User: The target is a Rieske domain-containing protein from Colletotrichum, possibly just one domain of it: MNAFGGRSRASAGWFFAGLDSSFPDLGSDEGNLADLRFCSTDLKPGCKVFQVRKSDPSRSTEVLLAPDVLNYAELEGDLKDQVLVFKFKGKFHAVDHKCPHSSYPLSHGTPFDIEDFGIVLSAGLTCPKHGWSFDLFSGMADRARYKLGIWEVQLRGTAATGPISIGESLPETESIDKEVWIRRKQRIG

The starting binder is a nanobody: EVQLVESGGRLVRTGGSLRLSCAASGLDSGRQWNSWFRQAPGKEREVVADIDLNTGETWHADFVKGRFTISRDNAKNTVYLQMNSLKPEDTAVYYCARFVLSRGRYRQHWGQGTQVTVSS

Where does it sit?

Expert: It covers strands and loops that include target residues H101, T110, F112, P128 through S133, and R143. All structures and binding outcomes here are computed, not measured. Numbering runs sequentially along each chain, without an antibody scheme. Mutations are always in the binder, and each variant is built on and compared with the incumbent, the best design so far.

User: What does G104Y do in CDR3?

Expert: G104 only grazes target S28, D29 and P111 through D113. Tyrosine is predicted to diminish binding sharply. No reliable pose emerges, but the loop may need glycine's small size or flexibility.

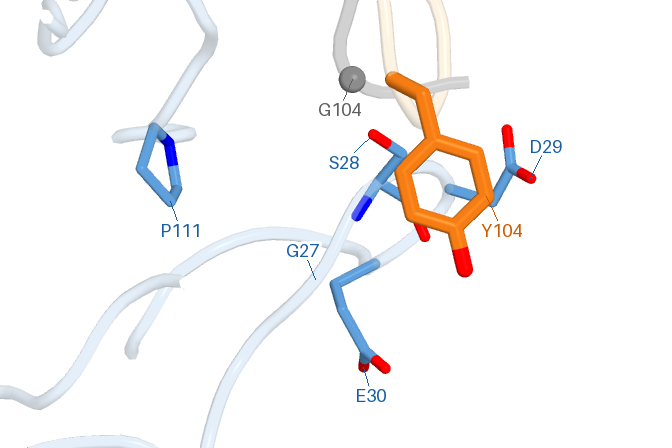
G104Y near target S28, D29 and P111, with the old residue gray, the new orange and the target blue. Throughout, dashed lines are the polar contacts of just the one model drawn; the discussion ignores those that don't recur across predictions.

User: What about D50Y, E57Y and T58H in CDR2?

Expert: D50 hydrogen-bonds to target W132 and forms a salt bridge with R143, E57 pairs with target K129, and T58 brushes target H130. Predicted binding is greatly diminished, with no dependable pose. Removing both acidic partners is a plausible cause.

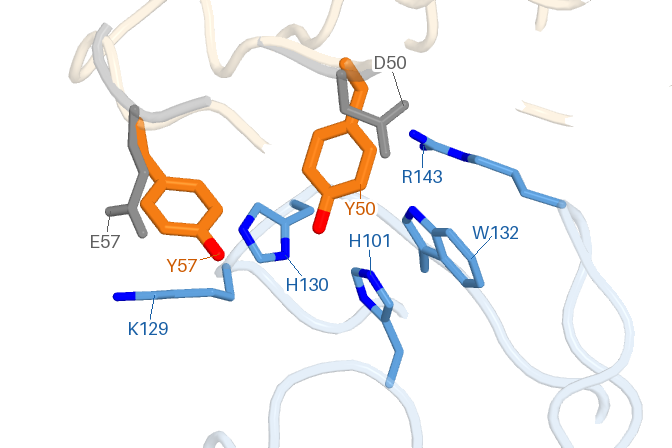
D50Y and E57Y with target K129, W132 and R143.

User: And D50E alone?

Expert: This keeps the charge facing target W132 and R143. It is predicted to diminish binding, leaving the pose uncertain. Glutamate's extra carbon probably misplaces the carboxylate.

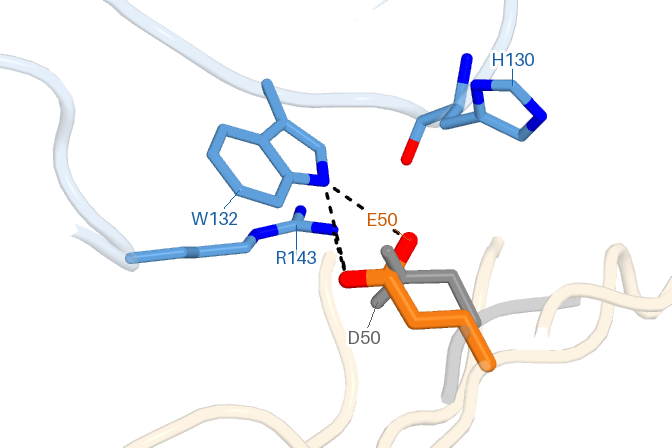
D50E beside target H130, W132 and R143.

User: How does D50K fare?

Expert: Reversing the charge that pairs with target R143 strongly diminishes modelled binding. No trustworthy pose results, but lysine would likely repel that arginine.

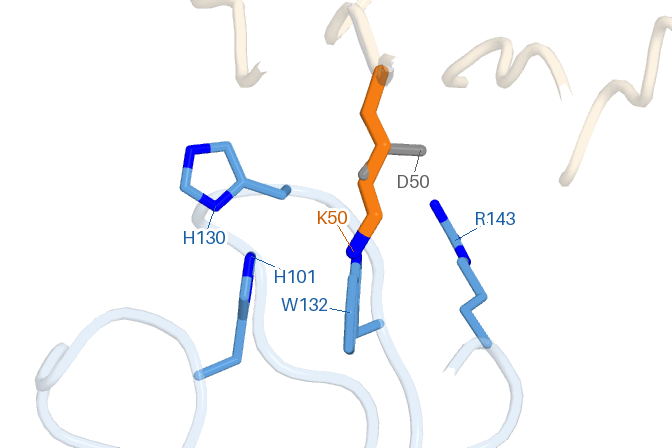
D50K with target H101, W132 and R143.

User: Suppose W33F in CDR1 joins R103G and Y106R in CDR3?

Expert: W33 lies against target T126, P128, H130 and G131, hydrogen-bonding to P128's backbone. R103 skims target S28. Y106 rests on target F112, T126 and S133, and hydrogen-bonds to R143 and the G131 backbone.

Predicted binding is essentially unchanged, so the incumbent stays. F33 retains target H130 and G131. R106 keeps target F112, bonds to S133 and pairs with D142, but approaches the like-charged R143. The backbones of G103 and G104 bond to target D29 and D113, respectively. Gains may offset losses.

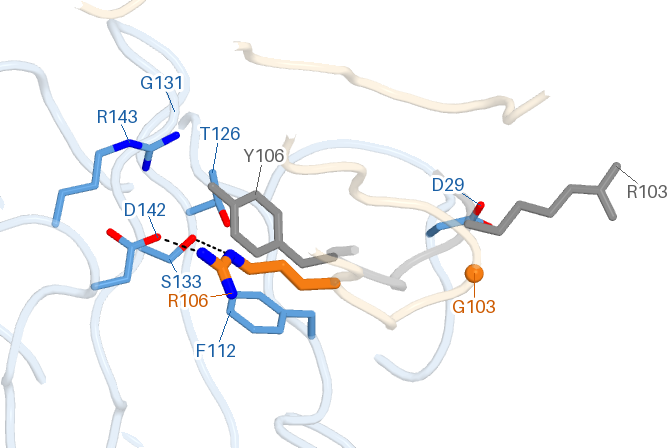
Y106R and R103G with target D29, F112, D142 and R143.

User: What happens with D52L, E57Y and W59R in CDR2?

Expert: D52 lightly contacts target P128 and K129, and E57 pairs with that lysine. W59 nestles against target H101, H130 and W132, hydrogen-bonding to H101. The trio is predicted to diminish binding severely and yields no clear pose. Lost aromatic packing and charge pairing could both contribute.

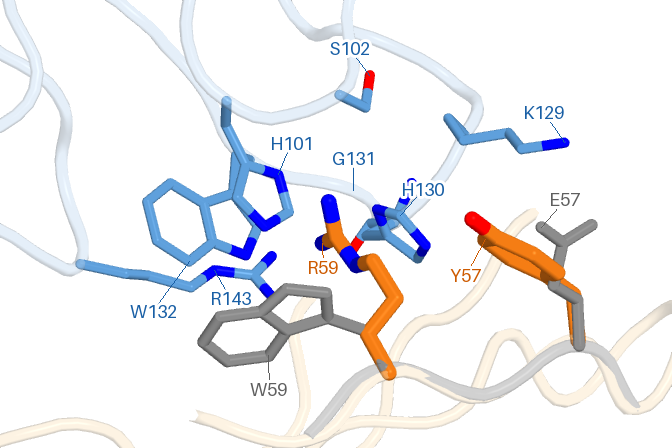
W59R and E57Y near target H101, K129 and W132.

User: And R31L in CDR1 with N54Q and E57D in CDR2?

Expert: R31 hydrogen-bonds to the target's P128 backbone, N54 has no consistent partner, and E57 pairs with target K129. Computed binding diminishes steeply, without a settled pose. Losing R31's bond may matter, though no mutation is isolated.

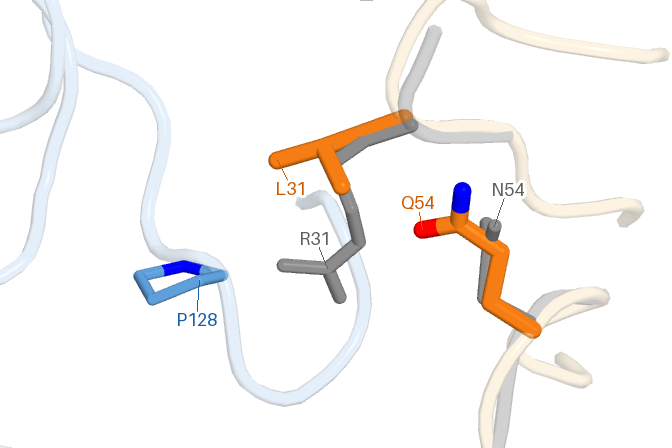
R31L and N54Q with target P128.

User: What does F99Y do in CDR3?

Expert: F99 leans on target R143. Tyrosine is predicted to boost binding, making this variant the incumbent. Y99 keeps that packing, while binder R105 loses its salt bridge to target E115. The contacts do not explain the gain.

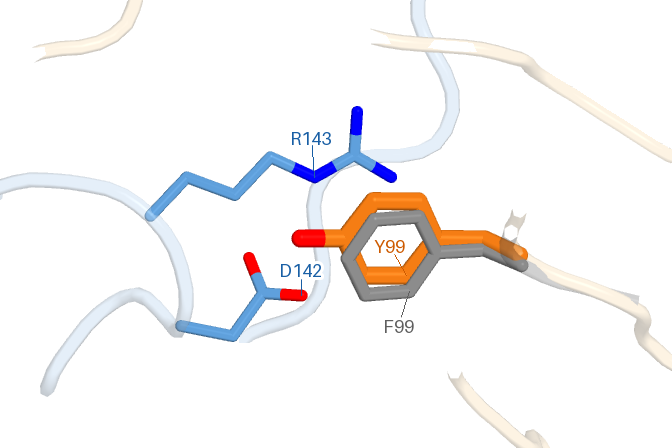
F99Y beside target D142 and R143.

User: And Y99R?

Expert: Replacing the ring against target R143 is expected to diminish binding greatly. The pose is unresolved, but arginine plausibly brings repulsion where either aromatic ring offers packing.

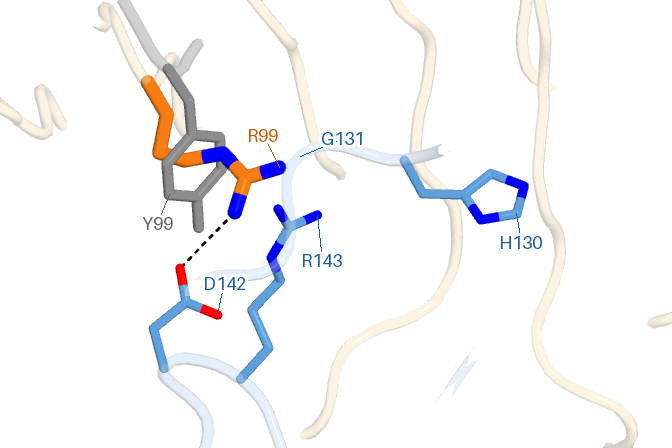
Y99R near target G131, D142 and R143.

User: How about R31K, R103K and Y106L?

Expert: R31 bonds to target P128, and R103 now lacks a stable contact. Y106 covers target F112, T126 and S133 and bonds to G131 and R143. Together the mutations sharply diminish predicted binding, leaving no credible pose. Leucine cannot reproduce tyrosine's side-chain hydrogen bonds, and K31 may fall short of its partner.

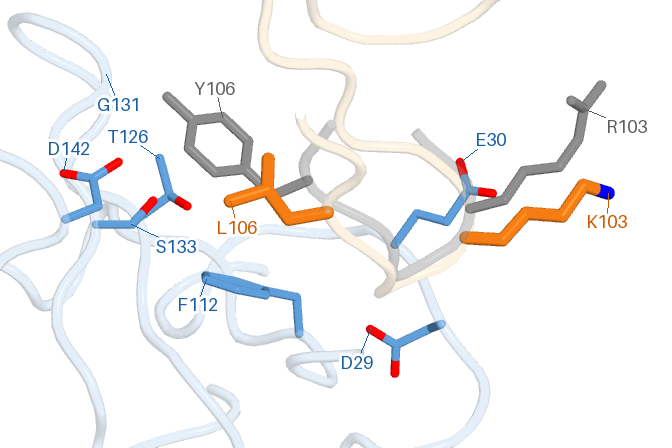
Y106L and R103K with target E30, F112 and S133.

User: What of W33S with L101Y and G104N in CDR3?

Expert: In the incumbent, W33 contacts target P128, H130 and G131, L101 touches target T110, and G104 shares a backbone hydrogen bond with target D113. Modelled binding is heavily diminished, and placement is uncertain. Serine may leave a gap while the larger residues crowd CDR3.

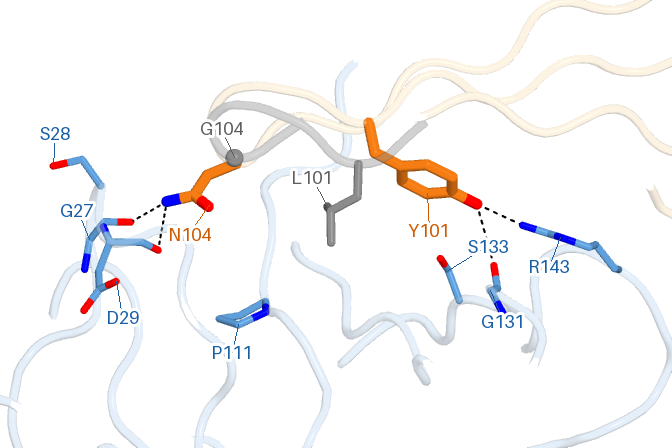
G104N and L101Y near target S28, P111 and S133.

User: Does S102K in CDR3 matter?

Expert: S102 has no lasting target contact. Predicted binding stays about level, and the incumbent remains. K102 just reaches target E30, and binder E44 gains a salt bridge to target R145, apparently adding little.

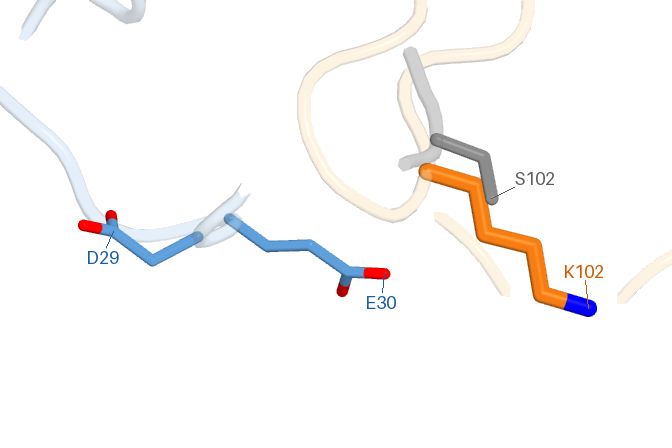
S102K beside target D29 and E30.

User: What about W33Y, L101G and S102H?

Expert: W33 sits on target P128, H130 and G131, and L101 on target T110, while S102 has no regular partner. This variant is predicted to diminish binding drastically, with no convincing pose. Glycine may cost packing and loosen CDR3, but the three effects cannot be separated.

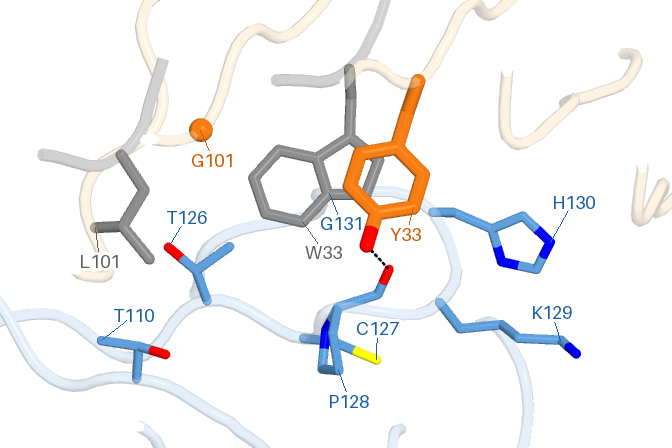
W33Y and L101G with target T110, P128 and H130.

User: And D52N?

Expert: D52 makes only glancing contact with target P128 and K129. Asparagine is predicted to boost binding greatly and joins Y99 in the incumbent. N52 hydrogen-bonds to the backbone of both target residues, probably because its amide can donate to carbonyls, which charged aspartate cannot. Binder R31 also switches its bond from target P128 to T110, and binder T58's backbone bonds to target H130.

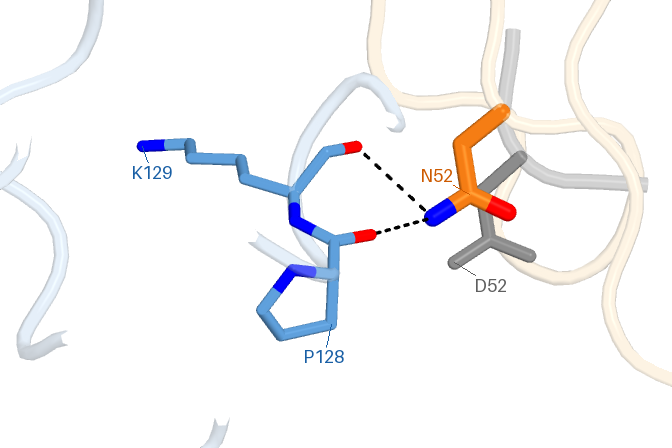
D52N beside target P128 and K129.

User: What do W33F, E57D and the CDR3 mutation Q108S do together?

Expert: W33 still touches target P128, H130 and G131 and bonds to P128's backbone. E57 now simply rests against target K129, and Q108 has no persistent contact. The combination boosts predicted binding and becomes the incumbent. F33 keeps the packing without the bond, D57 forms a salt bridge with target K129, and S108 stays unengaged. Binder R105 pairs with target E115 again. The salt bridges may explain the gain, though no single mutation can take credit.

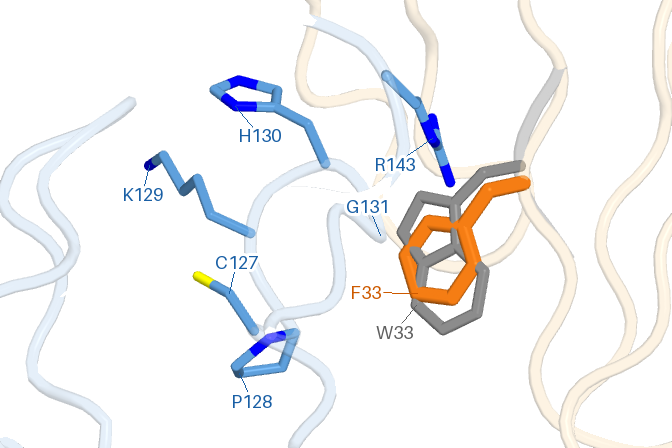
W33F with target P128, H130 and G131.

User: What does D50Y do alone on this incumbent?

Expert: D50 touches and hydrogen-bonds to target W132 while pairing with R143. Tyrosine is predicted to diminish binding severely, with no reliable pose. Taken with the glutamate and lysine results, this suggests the position needs both negative charge and short reach.

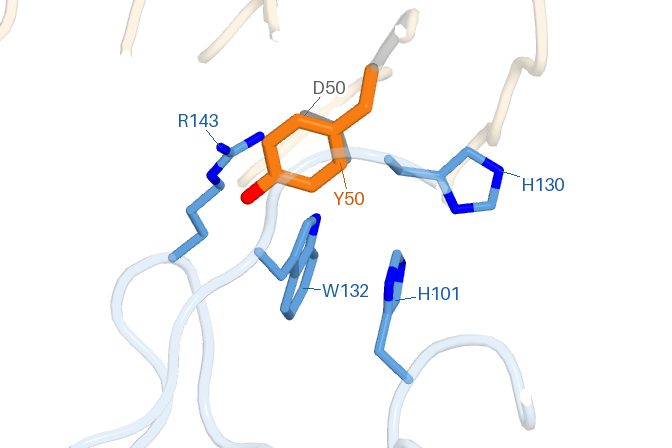
D50Y near target H130, W132 and R143.

User: Which design is best overall?

Expert: The one carrying W33F, D52N, E57D, F99Y and Q108S, which together are predicted to boost binding far beyond the start: EVQLVESGGRLVRTGGSLRLSCAASGLDSGRQFNSWFRQAPGKEREVVADINLNTGDTWHADFVKGRFTISRDNAKNTVYLQMNSLKPEDTAVYYCARYVLSRGRYRSHWGQGTQVTVSS

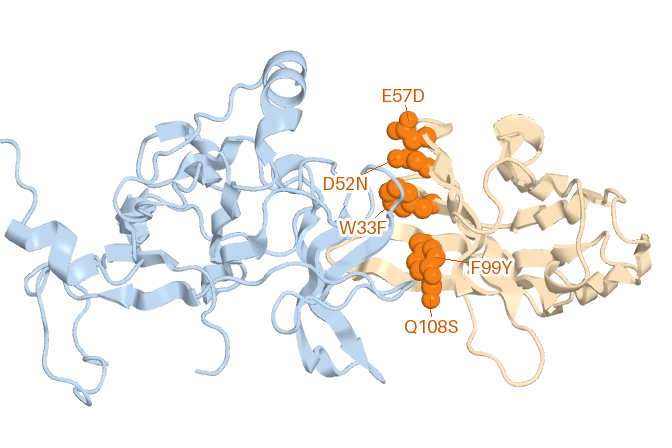
The final complex, target pale blue and binder pale orange, with side chains that differ from the start as orange spheres.

User: What does this target want from a binder?

Expert: The predictions favor surrounding target R143 with a short acid at binder position 50 and an aromatic, preferably tyrosine, at 99, supported by binder S35, F37, V47 and Y106. Along the target's P128 to W132 stretch, they favor a binder with a ring at 33, a neutral amide at 52, an acid at 57 and tryptophan at 59, although the evidence for 33, 57 and 59 comes from combined mutations. In the modelled complex, binder R31 and L101 hold target T110, while binder G104 and R105 meet target D113 and E115.

The predictions argue against lengthening or reversing the acid at 50, putting positive charge at 99, adding bulk at 104, or stripping several packing contacts at once.